# Reshaping a minibinder for a glycosyl hydrolase family 38 domain

The target is a glycosyl hydrolases family 38 C-terminal domain from environmental samples.

Target sequence: MRHHGVGELLGAVKAPEDGEGLVVRVFEAYNSSGVGTLKAPFRVAEAVSLDILEEEVVPRQIEVNDNTVRFSYRPREVITLLLRPSR

Starting minibinder sequence: SVELEEVLPHLLIFESNGIYYPLVSVFVRYKGKDYDFPINFPPSDKEFSEKEKEEIIEEAIEIVKELLQ

Co-folded model of the target and the binder:
């Protein structure tokens, strides 16, 4: 059996199920916690934490500054964020 | 040959503990359908320059075009 080691992070970017923006999914694949910073290619008007099915809001402390989204994560957490651009 | 209506790359950088993860996808519209192609790029222990980000985007687009040819 193969395991990817400490510090490995799995991520994906996709179109949202409906509406505009980008959905970013991040999975912490090793038992660690920390603070992550996500830099988008656009100014972020809003970052909304969602469940994995993108159906319900999951409350999360998220700091948004211009194109930067900052949040904490816990071991083996799956985080799904909808990023809405400013325009 | 493949006829593409739109090719739209997205690159976000996720940083944690001094490691930078390029999160890349290429959105393609073909015959009225939307497709997402996530492309894996290695993380770095250094920030990506603007030139390096442009190179990643260009490479991601070429990979998708090759896959669709």
């Amino acid at each position: 059996m193969r395991h990817h080691g400490v510090g490995e992070l799995l991520g994906a970017v996709k179109a949202p199920e409906d509406g505009e923006g980008l959905v970013v999914r991040v999975f912490e694949a090793y038992n660690s916690s920390g603070v992550g910073t996500l830099k988008a290619p656009f100014r972020v008007a809003e970052a909304v934490s969602l469940d994995i099915l993108e159906e319900e809001v999951v409350p999360r402390q998220i700091e948004v500054n211009d194109n930067t989204v900052r949040f904490s994560y816990r071991p083996r957490e799956v985080i799904t964020l909808l990023l809405r651009p400013s325009r | 040959s493949v006829e593409l209506e739109e090719v739209l790359p997205h690159l976000l950088i996720f940083e944690s503990n001094g490691i930078y993860y390029p999160l890349v996808s290429v959105f393609v519209r073909y015959k009225g359908k939307d497709y997402d192609f996530p492309i894996n790029f290695p993380p770095s222990d250094k920030e990506f320059s603007e030139k390096e980000k442009e190179e990643i985007i260009e490479e991601a687009i070429e990979i998708v075009k090759e896959l669709l040819q």

Nothing here is measured: every structure and every effect on binding is a computed prediction.

## The binder's strands and helix

Note that the first change to the binder, L23S, is expected to leave the complex about as strong as before. L23 sits on the binder's second strand and rests against target G11 and V13. Serine is smaller and polar, so it offers less to such a surface, and the model cannot place this design on the target with confidence. The contacts do not explain why the outcome is level. The starting sequence remains the template, the best design so far and the one on which the next is built.

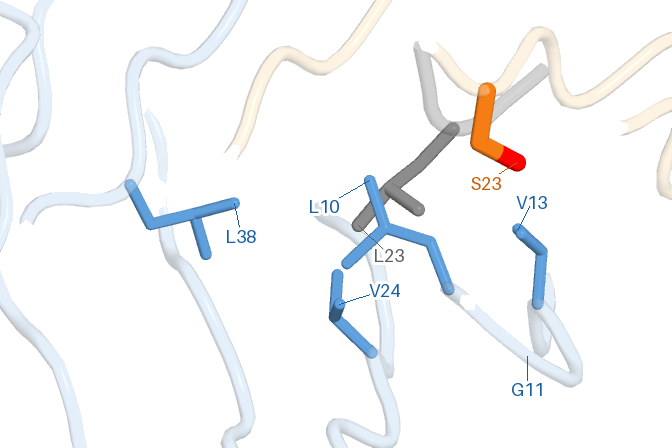
L23S is shown with target L10, G11, V13, V24 and L38, with the old side chain in gray, the new one in orange and the target's residues in blue. Here and below, any dashes link polar atoms that lie close in one sampled model; the discussion ignores those that don't recur across predictions.

Together, L11A, E15K and D36V are expected to weaken binding. On the template's first strand, L11 only grazes target K39 and P41, while E15 makes a backbone-to-backbone hydrogen bond with target T37. On the third strand, D36 lies against target K14 and hydrogen bonds to the backbone of target A15. Valine has no polar side chain to offer there, which may contribute, but the design has no reliable docked structure and the three changes cannot be separated. None is kept.

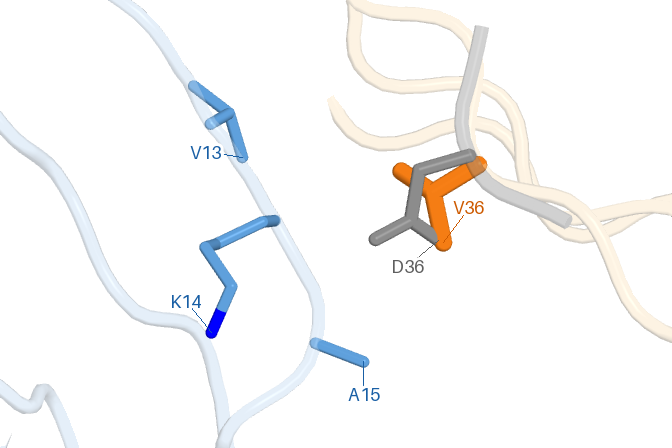
D36V, overlaid on the template's pose, is shown with target V13, K14 and A15.

Versus the template, a design with S16M, F27D and E47Q is predicted to bind worse. Binder S16, on the first strand, hydrogen bonds to target Y73 and the backbone of target V35. Binder F27 brushes target A15 from the second strand, and the loop residue E47 forms a salt bridge with target K39. The changes remove a hydroxyl, swap a ring for a charge and neutralize one side of the salt bridge. Any of these could matter, and the new binding mode is uncertain. The template stands.

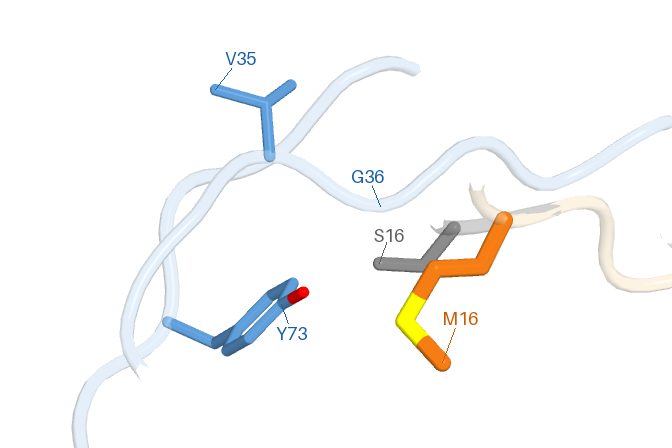
S16M is shown with target V35, G36 and Y73.

Try V64A, and binding to the target rises sharply, per the model. Position 64 lies in the binder's helix, where neither valine nor alanine keeps a steady contact with the target, so direct contacts do not explain the gain. Alanine favors helices more than the beta-branched valine does and takes up less room, so it may help the binder settle into a suitable fold. This design becomes the template.

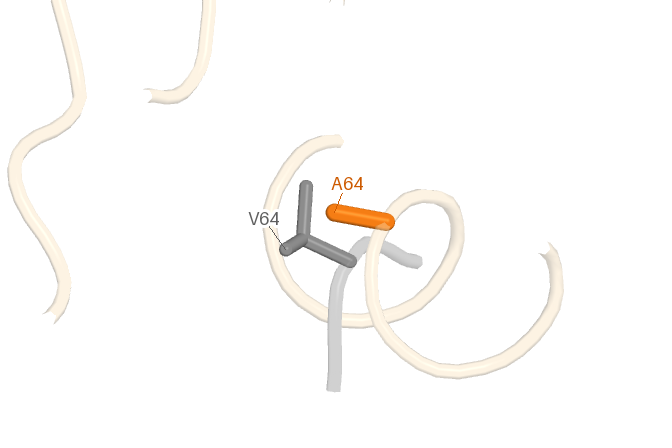
V64A is shown with no target residue near enough to draw.

## The first strand and its neighbors

Think of H10A, L12Q and E15L as a large predicted downgrade to binding. Binder H10 leans on target V13 and L22, and binder L12 nestles among target V13, L22, V24, L38, A40 and P41. That patch is hydrophobic and probably a poor home for the amide of glutamine, while alanine gives up most of histidine's surface. Leucine at 15 could in principle keep the backbone bond to target T37. With no dependable pose these remain inferences, and the changes are dropped.

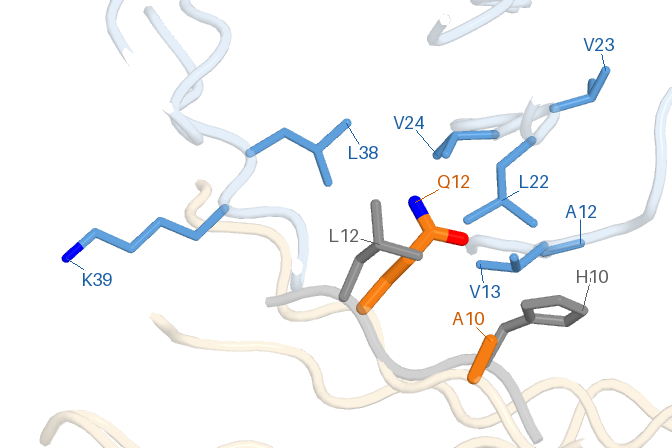
L12Q and H10A, overlaid on the template's pose, are shown with target A12, V13, L22, V23, V24, L38 and K39.

Here's what L12M, E15A and N17G do to this binder: they greatly lower its predicted affinity. Methionine keeps position 12 hydrophobic, E15 holds target T37 through its backbone, and the loop residue N17 only skims target Y73, so the old contacts offer no clear cause. The model finds no settled placement for the design. Alanine and glycine are both weak strand formers and might loosen the end of the first strand. The template is unchanged.

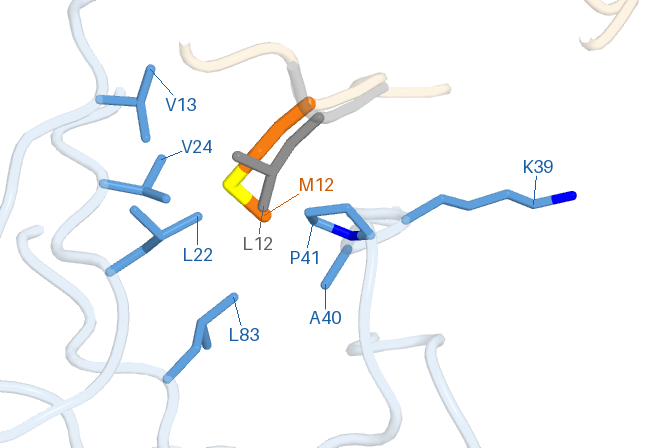
L12M is shown with target V13, L22, V24, K39, A40, P41 and L83.

Note that L12M, N17D and L23F are expected to leave the strength of the complex about the same. The binder shifts, and M12 reaches a smaller part of the patch: target L22, V24 and A40. Binder D17 grazes target H4 in place of Y73. Position 23 trades target G11 for target L9, V24 and L38, and binder H10 gains target P41 and F42. Meanwhile, binder F14 and Y21 lose target L9. Gains and losses seem to cancel, so the template stays. Methionine at 12 is evidently tolerable in this company, which argues against blaming it alone for the previous result.

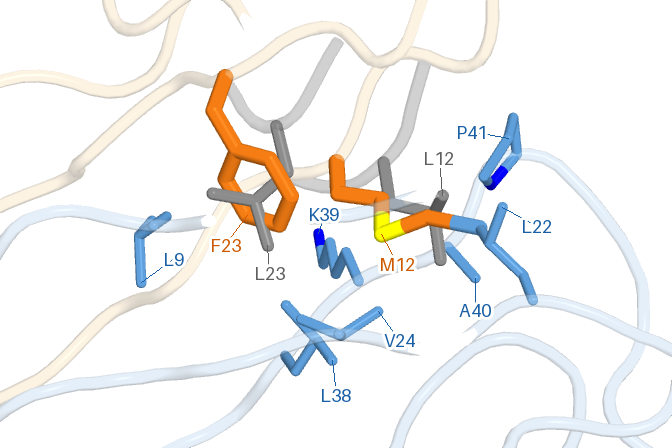
L12M and L23F are shown with target L9, L22, V24, L38, K39, A40 and P41.

The combination of I13N, S16K and P43R is expected to weaken binding severely. In the template, I13 pairs its backbone with target K39, S16 bonds to target V35 and Y73, and the loop residue P43 touches target V6. Asparagine suits a strand less well than isoleucine, lysine puts a long charged chain where a small hydroxyl fits, and arginine lacks proline's rigidity. No trustworthy pose emerges to distinguish these explanations, and nothing carries forward.

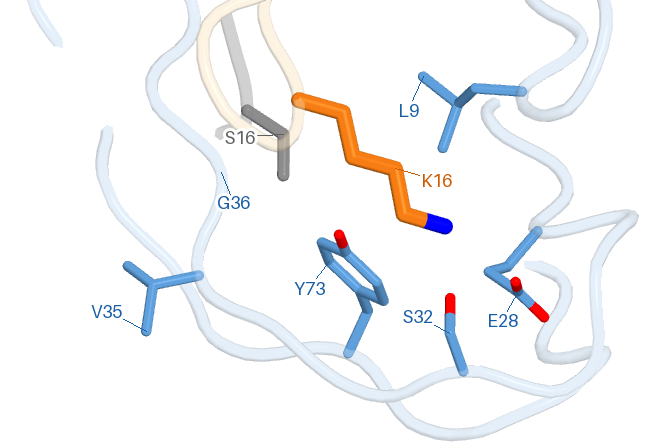
S16K, overlaid on the template's pose, is shown with target L9, E28, S32, V35, G36 and Y73.

Versus the template, S16D alone binds far worse in the model. Aspartate still hydrogen bonds to target Y73 and finds the backbone of target V6, but it loses serine's packing against Y73 and its bond to target V35. New contacts from binder F14 to target V6 and from binder L23 to target V13 do not compensate. This single change suggests that the site prefers a compact, neutral side chain that can sit close to the tyrosine. Serine stays.

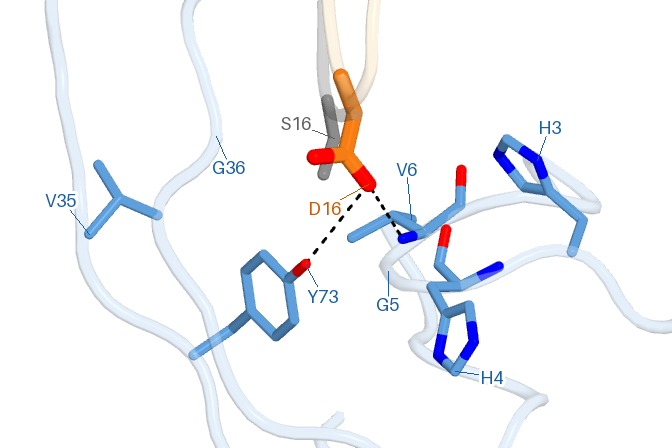
S16D is shown with target H3, H4, G5, V6, V35, G36 and Y73.

Try L12F, I13N and E15K together, and modelled binding drops. Binder F12 keeps all of leucine's partners and adds target F42 and L83. Binder N13 and K15 preserve the backbone bonds to target K39 and T37, while binder S16 loses its bond to target V35. The contacts do not clearly account for the drop. Asparagine may destabilize the strand, or lysine may be unwelcome near the positive target K39. The template is retained, a reminder that broader contact at one position does not guarantee a better design.

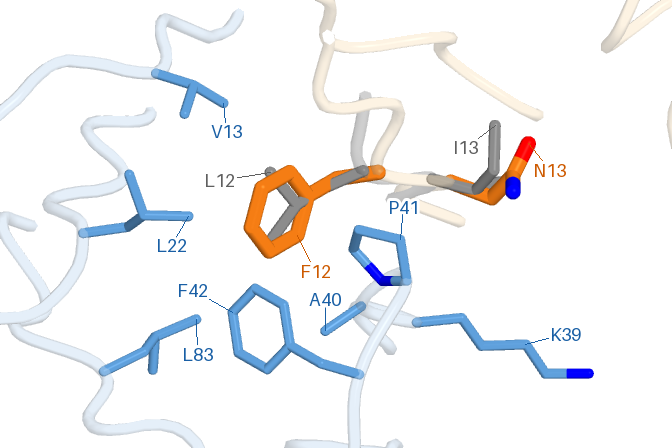
L12F and I13N are shown with target V13, L22, K39, A40, P41, F42 and L83.

Think of S16N as a steep downgrade to computed binding. Like aspartate, asparagine keeps a hydrogen bond to target Y73 but gives up both the packing against it and the bond to target V35. Binder F14 also exchanges target L9 for V6. Since asparagine is neutral, charge alone cannot explain both results, and the size and shape of the side chain are the likelier problem. The template keeps S16.

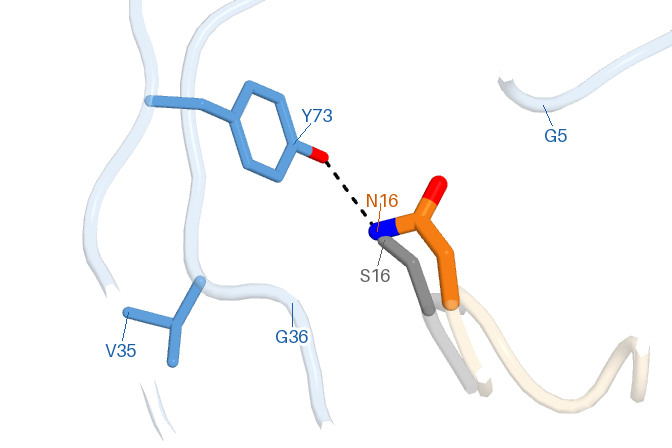
S16N is shown with target G5, V35, G36 and Y73.

## Across the sheet to the third strand

Here's what L11E, L12F and P38Q do to this binder: they raise its predicted affinity. The pose shifts, and binder F12 leaves target V13 while extending to target F42 and L83. On the third strand, Q38 hydrogen bonds to the backbone of target R25, where proline has no lasting contact. Binder E11 makes only glancing contact. Elsewhere, binder H10 gains target P41 and F42, and binder F14 gains target V26 but loses L9.

Binder S16 loses its bond to target V35 here too, so that bond appears dispensable. Fuller coverage of the hydrophobic patch and the new hydrogen bond are both plausible sources of the gain, though neither is isolated. All three changes enter the template.

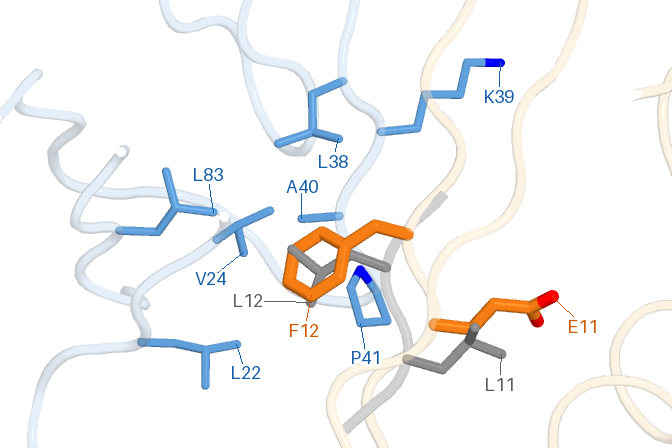
L12F and L11E are shown with target L22, V24, L38, K39, A40, P41 and L83.

Note that Y35W, F37R and P43Y are expected to weaken the complex greatly. On the binder's third strand, W35 loses tyrosine's contact with target A12, and R37 only grazes target G11. Binder Y43 gains a contact with target H4. The binder also moves, and its F14 comes away from target L38 and Y73. One reading is that changes outside the first strand can be costly when they disturb its seating. This design is set aside.

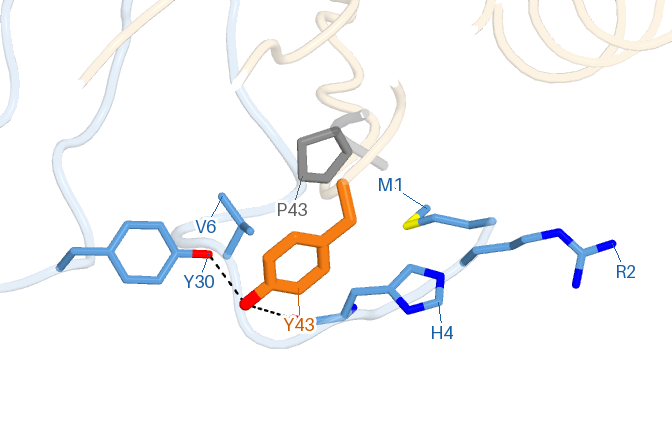
P43Y is shown with target M1, R2, H4, V6 and Y30.

## Around target Y73 and K14

Making E11D, F14L and E47F together is expected to weaken binding by a wide margin. In the template, E11 hardly meets the target and E47 no longer has a steady partner. Binder F14, however, spreads across target V26, G36, T37, L38, F71 and Y73. Leucine is hydrophobic but lacks the broad, flat ring, making F14L the leading suspect. The design cannot be placed reliably, so the other changes are not ruled out. The template holds.

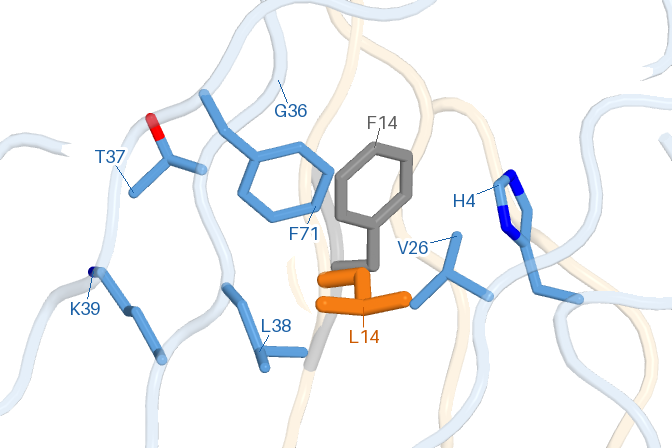
F14L, overlaid on the template's pose, is shown with target H4, V26, G36, T37, L38, K39 and F71.

Versus the template, the design with E11L, S16T and Y21F is predicted to bind better. Position 11 returns to leucine and still only brushes the target. Binder T16 keeps both the hydrogen bond and the packing with target Y73, as befits a small side chain that retains the hydroxyl, and threonine also favors strands. On the second strand, F21 settles against target Y30, which tyrosine only skims, and binder F37 picks up target L9. The credit belongs to the set, which becomes the template.

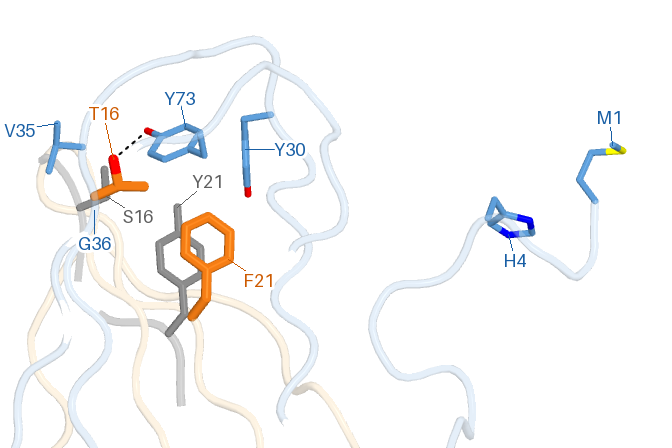
S16T and Y21F are shown with target M1, H4, Y30, V35, G36 and Y73.

Try F14M, E15D and D34N, and binding falls steeply, per the model. Of the surface that phenylalanine covers, binder M14 retains only target F71. Binder D15 keeps the backbone bond to target T37, but N34, on the third strand, loses contact with target K14. The pose shifts, and binder T16 loses its hydrogen bond to target Y73. Although F14M is not isolated, the result again suggests that the ring at 14 anchors this region. These changes are discarded.

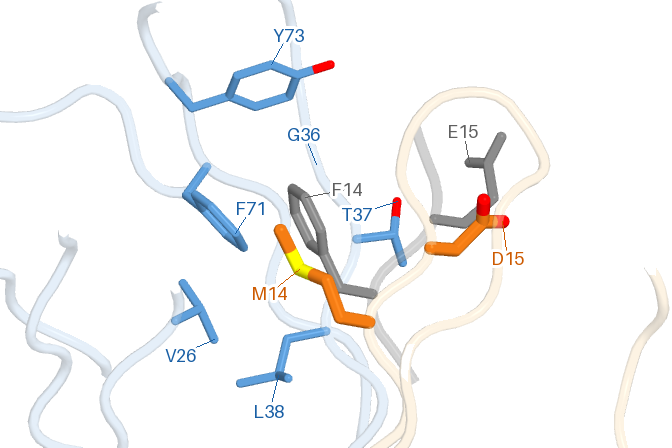
F14M and E15D are shown with target V26, G36, T37, L38, F71 and Y73.

Think of D34Y as a roughly neutral change for predicted binding. Tyrosine lies against target K14 just as aspartate does, which suggests that this contact does not require a negative charge. With no clear gain, the template keeps D34.

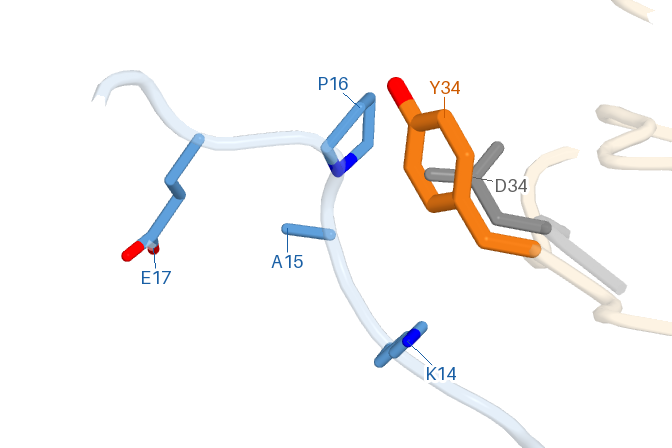
D34Y is shown with target K14, A15, P16 and E17.

## The whole interface

The best design overall carries L12F, S16T, Y21F, P38Q and V64A, with position 11 back at its original leucine. It is predicted to bind far better than the start, and its interface is modelled with confidence.

Final sequence: SVELEEVLPHLFIFETNGIYFPLVSVFVRYKGKDYDFQINFPPSDKEFSEKEKEEIIEEAIEIAKELLQ

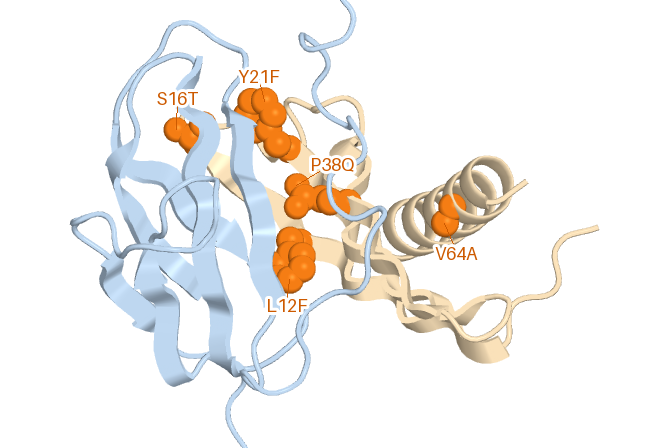
The final complex is shown with the target in pale blue, the binder in pale orange and the side chains that differ from the start as orange spheres.

The predictions favor a binder whose first strand pairs with the target, using the backbone at positions 13 and 15 to hydrogen bond with target K39 and T37. Every design that replaces binder I13 or E15 fares worse, though always alongside other changes, so keeping both is the cautious choice.

Binder positions 12, 14 and 16 appear to carry the interface. Position 12 suits a large hydrophobic side chain, phenylalanine in the best design, against target L22, V24, L38 and their neighbors, with binder H10 alongside. Position 14 favors phenylalanine spanning the surface by target V26, F71 and Y73. Position 16 favors serine or threonine, small enough to lie against target Y73 while hydrogen bonding to it. In support, the favored design sets F21 against target Y30, bonds Q38 to the backbone of target R25 and has alanine at 64, which helps without steady target contact. Binder positions 11, 23 and 34 look more forgiving.

The predictions argue most directly against aspartate or asparagine at binder position 16. On the weaker evidence of combined changes, they also discourage long side chains at 16, a polar residue at 12, losing the ring at 14, and changes elsewhere that pull F14 from its place on the target.